# Mutational analysis of a nanobody designed against a TetR-family regulator

The target was a putative TetR-family transcriptional regulator from Microthrixaceae.

Target sequence: MAESATSKRERKKQATHLAITEAAWELFADHGYDATTVDDIAAAAEVSQRTFFRYFDSKEAVLFGAWRDEFDELARRMRERPVGEPPMAAMHEALISLAGYYKRQRAVRIQRARLVATSPNVGRYQQVTISPAFQAMLTDALAHRLGVDPTDDLRPALYAAVGMAVVRTATDRWLVDPDRLDLAQLVHAGFAALPGPTS

Starting nanobody, numbered sequentially rather than by an antibody scheme: QVQLVESGGRLVQTGGSLRLSCAASGDISSIRFLGWFRQAPGKEREFVAAILRKFGPTYYADSVAGRFTISRDNAKNTVALQMNSLKPEDTAIYYCAAYVRISGELEVGYWGQGTQVTVSS

All structures and binding effects were computed predictions, not measurements.

## 1. F55Y, P57N, I102L and S103R

In CDR2, F55 rested against target W25, E26 and A29, and P57 against target T21 and W25. CDR3 residues I102 and S103 made no consistent contact. Assuming all four mutations, the complex was predicted to be about as stable as before, so the starting design remained the reference. Y55 lost target W25 and N57 lost target T21, losses perhaps offset by new framework hydrogen bonds to target R77 and R104.

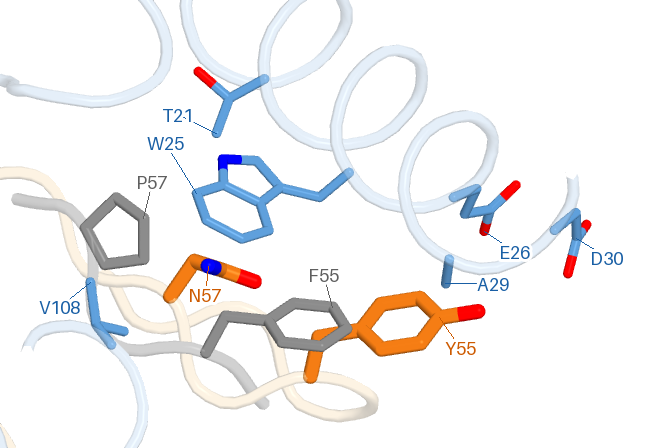
F55Y and P57N near target T21, W25, E26 and A29, with old side chains gray, new ones orange and target residues blue. Here and below, any dashes link polar atoms that lie close in one sampled model; a bond that most other predictions lack is treated as absent in the text.

## 2. P57I

Binder P57 lay against target T21 and W25. P57I was evaluated alone, and the resulting candidate, a tighter predicted binder, became the reference. Isoleucine kept both partners, and its branched hydrocarbon may have fitted their nonpolar surfaces better. Framework contacts also shifted.

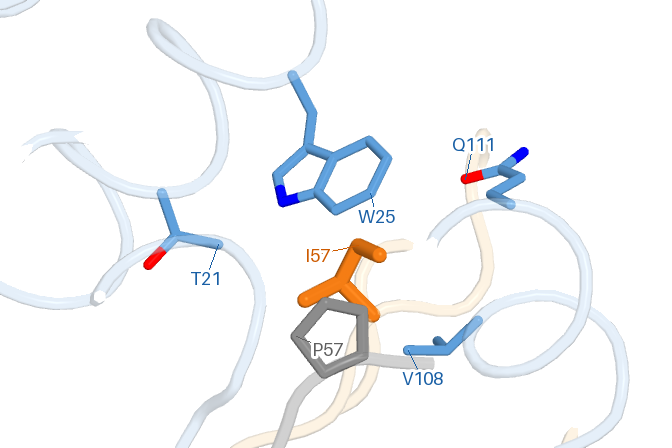
P57I beside target T21 and W25.

## 3. F33L, L52D, G104A and L106G

CDR1 residue F33 touched target L18 and E22, binder L52 touched target E22, and binder L106 met target L18 and A19. Binder G104 had no regular partner. With these mutations, the nanobody was expected to bind far less avidly and was set aside. No reliable binding geometry emerged. Lost hydrophobic packing and an aspartate near acidic target E22 were plausible causes, but were not separated.

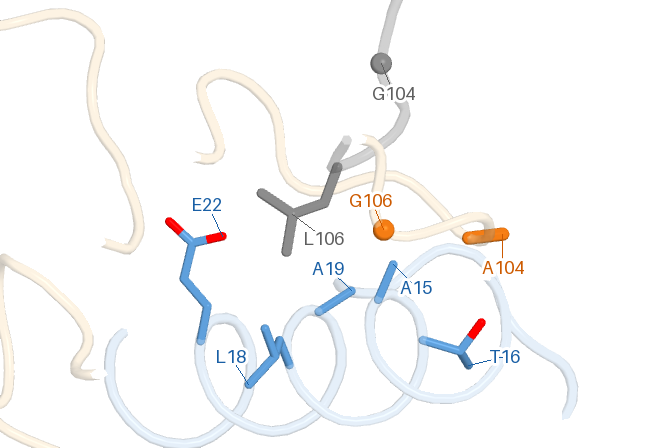
L106G and G104A near target A15, L18 and A19, with the candidate overlaid on the reference pose.

## 4. G56R

CDR2 residue G56 only grazed target V108. Once the binder acquired G56R, the modelled complex was less stable, and glycine was kept. Arginine likewise only grazed that valine, while binder R32 gained a salt bridge to target E26. These contacts did not explain the decline.

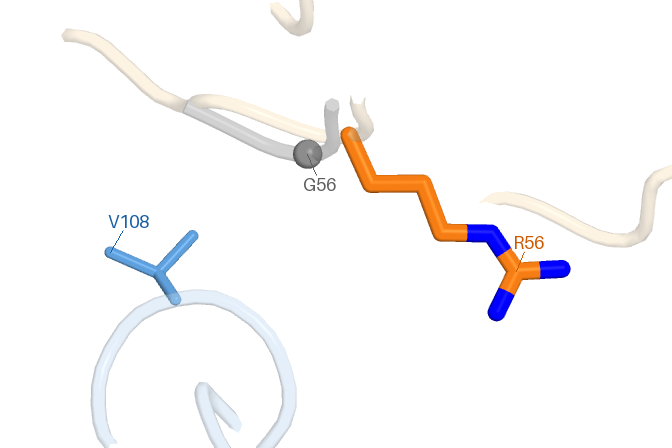
G56R beside target V108.

## 5. I57Y, T58I, Y59H and R101M

In CDR2, I57 contacted target T21 and W25, T58 brushed target Q105 and V108, and Y59 lay on target H17 and L18. CDR3 residue R101 formed a salt bridge with target E22. Evaluated together, the mutations gave a far looser predicted binder and were dropped. The candidate could not be placed with confidence. Methionine cannot form a salt bridge, but the CDR2 changes could also have been responsible.

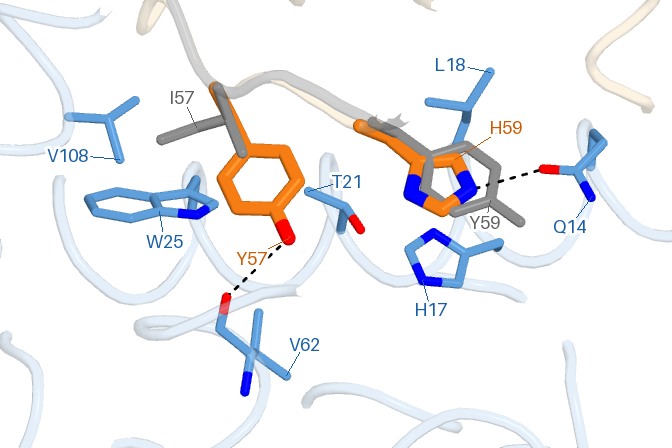
I57Y and Y59H near target H17, L18, T21 and W25.

## 6. K54H

CDR2 residue K54 formed a salt bridge with target E26. With K54H, the prediction was that the nanobody might well bind far less avidly, so lysine stayed. Histidine made no lasting contact, probably because it is shorter and mostly uncharged. A new bridge from binder R32 to target E26 apparently did not compensate.

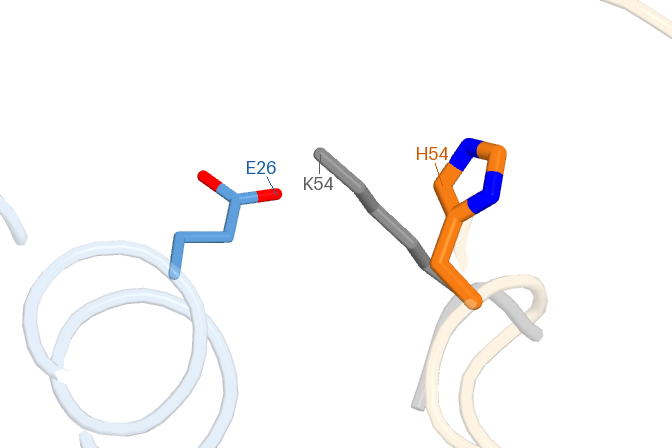
K54H beside target E26.

## 7. L106G

CDR3 residue L106 sat against target L18 and A19. Assuming L106G alone, the computed complex was far less stable, and the reference stood. No dependable pose was found. Glycine presumably uncovered this hydrophobic patch and may have loosened the loop, a loss that could also account for candidate 3.

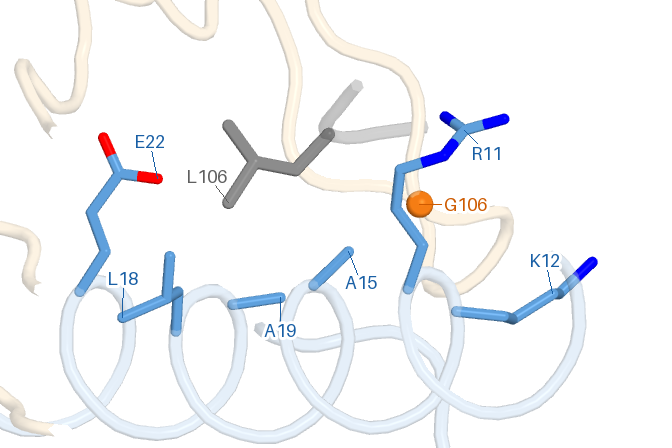
L106G near target L18 and A19, with the candidate superimposed on the reference pose.

## 8. I57Y, R101M, G104T and L106P

Binder I57 touched target T21 and W25. In CDR3, R101 paired with target E22, G104 had no stable contact, and L106 covered target L18 and A19. This combination, when evaluated, was a far looser predicted binder and was discarded. Its placement was uncertain. Losing L106 had already proved costly, although no single mutation could be blamed here.

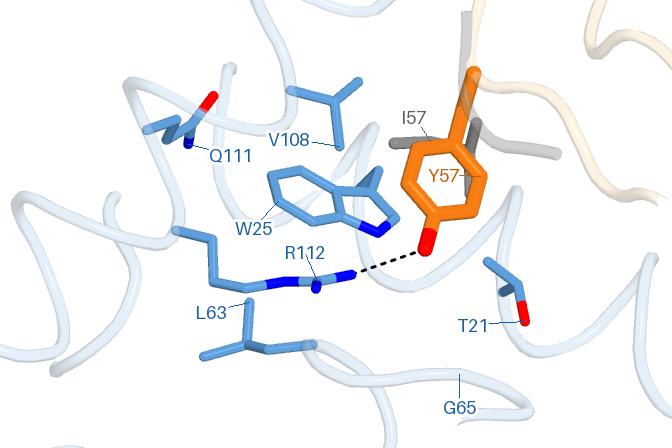
I57Y near target T21, W25 and Q111.

## 9. L52Y, R53W, F55R and S103R

Binder L52 touched target E22, and binder F55 touched target W25, E26 and A29. Binder R53 and S103 had no persistent partners. With these mutations, the nanobody was expected to bind more avidly, and all were carried into the reference.

Y52 packed against target E22 and E26 and hydrogen-bonded to the latter. R55 gave up target W25 and A29 but formed a salt bridge with target E26 and a backbone hydrogen bond with target Q111. W53 and R103 remained unengaged. Surrounding the glutamate with donors and positive charge probably helped, although the individual contributions were not resolved.

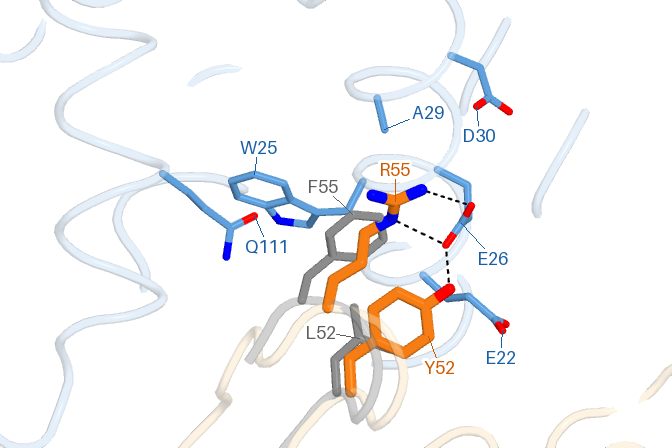
F55R and L52Y near target E22, W25, E26 and Q111.

## 10. Y52S

Binder Y52 lay across target E22 and E26, hydrogen-bonding to the latter. Once the binder acquired Y52S, the predicted complex was far less stable, and tyrosine was retained. Serine held neither glutamate, probably for lack of reach. Gains elsewhere, including a salt bridge from binder R55 to target D30, did not make up the difference.

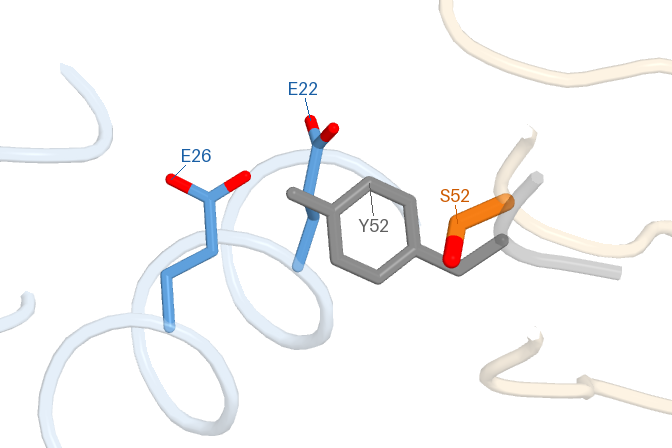
Y52S beside target E22 and E26.

## 11. Y52F

Y52F removed only the hydroxyl through which binder Y52 bonded to target E26. On evaluation, this candidate was a looser predicted binder than the reference and was not adopted. Phenylalanine still packed against target E22 and E26, without the hydrogen bond. The penalty was milder than for serine, suggesting that both ring and hydroxyl contributed.

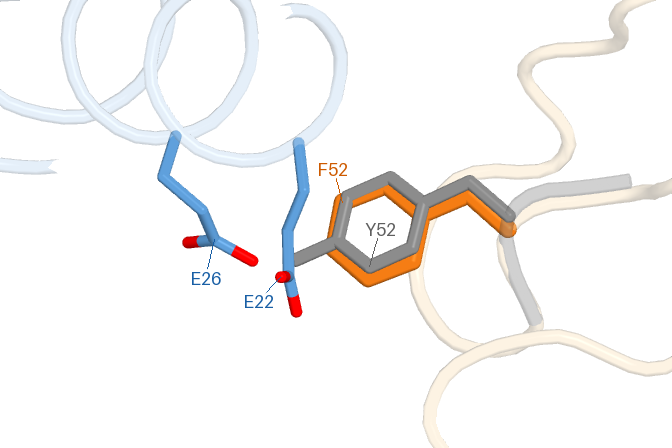
Y52F beside target E22 and E26.

## 12. Y59V

CDR2 residue Y59 rested on target H17 and L18. With Y59V, modelling suggested that the nanobody might well bind more avidly, and it became the reference. Valine kept target L18 but lost target H17, so the contacts alone did not explain the gain. A compact side chain may have fitted more easily against the helix.

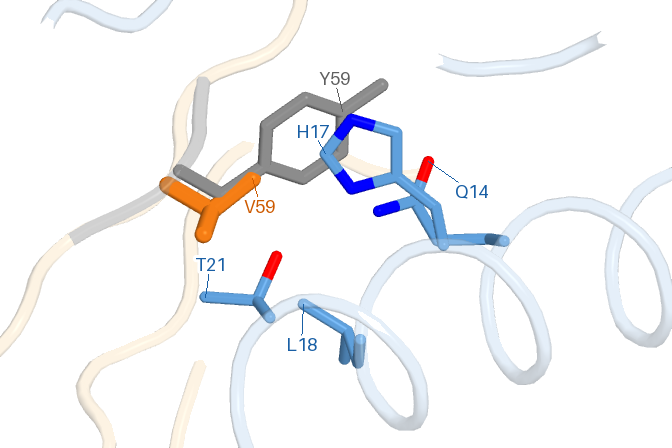
Y59V near target Q14, H17, L18 and T21.

## 13. F33Y, A50S, I57D and L106K

Binder F33 contacted target L18 and E22, and binder A50 skimmed the same leucine. Binder I57 met target W25, and binder L106 met target L18 and A19. Assuming these mutations, the computed complex was far less stable, and none was kept. No convincing pose was obtained. Each added polarity opposite a largely nonpolar surface, a likely collective cause.

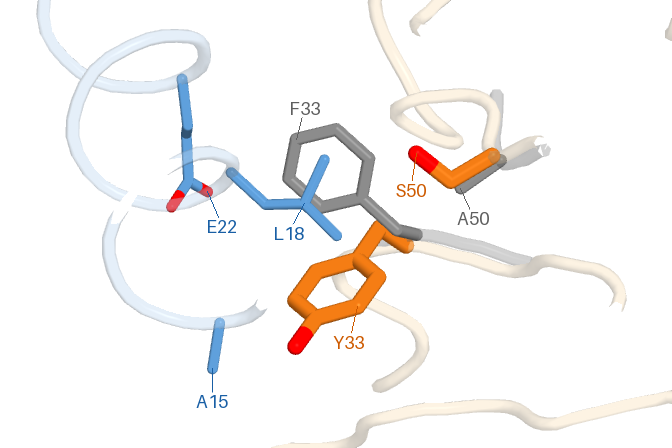
F33Y and A50S near target A15, L18 and E22, with the candidate overlaid on the reference pose.

## 14. V108W

The binder's own V108, in CDR3, made only marginal contact with target R11. V108W was evaluated, and the resulting candidate, a far looser predicted binder, was rejected. Tryptophan reached target L18, and binder V59 gained target H17. In the framework, however, F37 lost its packing against target R11, as did T69 against target Y101 and Q105. The bulky ring may have shifted the nanobody.

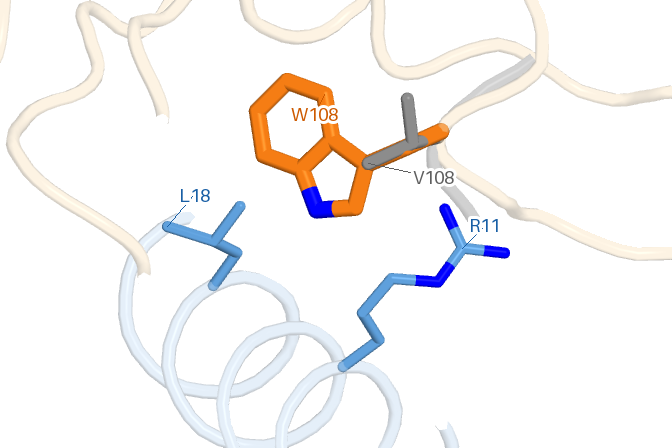
Binder mutation V108W near target R11 and L18.

## 15. L106A

Binder L106 still covered target L18 and A19. With L106A, the nanobody was expected to bind far less avidly, and leucine stayed. The binding geometry could not be settled. Because alanine lacks glycine's unusual flexibility yet fared similarly, the missing hydrophobic bulk was the likelier explanation for both.

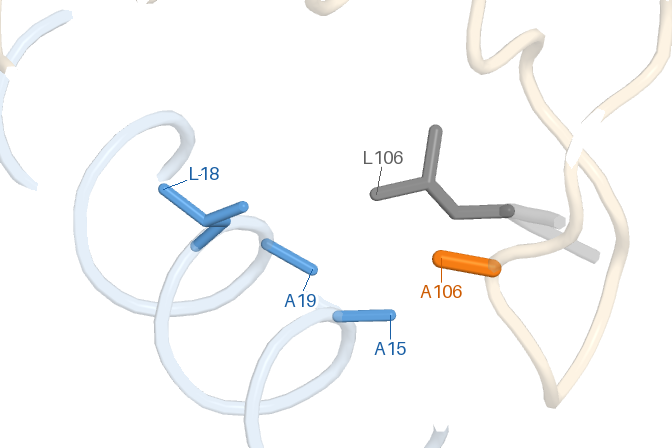
L106A near target A15, L18 and A19.

## Final design and target preferences

Candidate 12 was the best overall, carrying L52Y, R53W, F55R, P57I, Y59V and S103R. Its predicted binding was far better than that of the starting design, and its interface was modelled with confidence.

Final sequence: QVQLVESGGRLVQTGGSLRLSCAASGDISSIRFLGWFRQAPGKEREFVAAIYWKRGITVYADSVAGRFTISRDNAKNTVALQMNSLKPEDTAIYYCAAYVRIRGELEVGYWGQGTQVTVSS

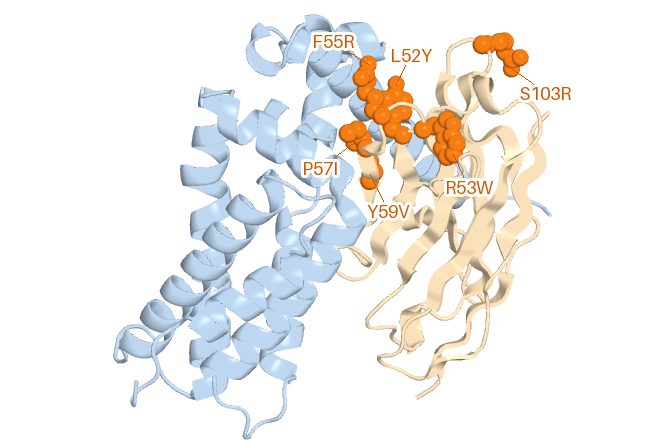
The final complex, with the target pale blue, the binder pale orange and side chains that differ from the start as orange spheres.

The predictions favored hydrophobic cover for target L18 and its helical neighbors, supplied by binder F33, V59, Y99 and L106. Size mattered by position: leucine outperformed alanine and glycine at 106, whereas valine outperformed tyrosine at 59. Against target W25, isoleucine was preferred to proline at binder position 57.

The acidic side of that helix favored positive charges and hydrogen-bond donors. Binder R32 and R101 paired with target E22, while binder K54, R55 and Y52 converged on target E26. Among these, only K54 and Y52 were tested by single mutations. Framework residues, including F37, E44 and T69, extended the interface but were never mutated.

The predictions disfavored shrinking binder L106, removing the ring or hydroxyl of Y52, exchanging K54 for histidine, placing arginine at 56 or tryptophan at 108, and making the binder's hydrophobic face broadly polar.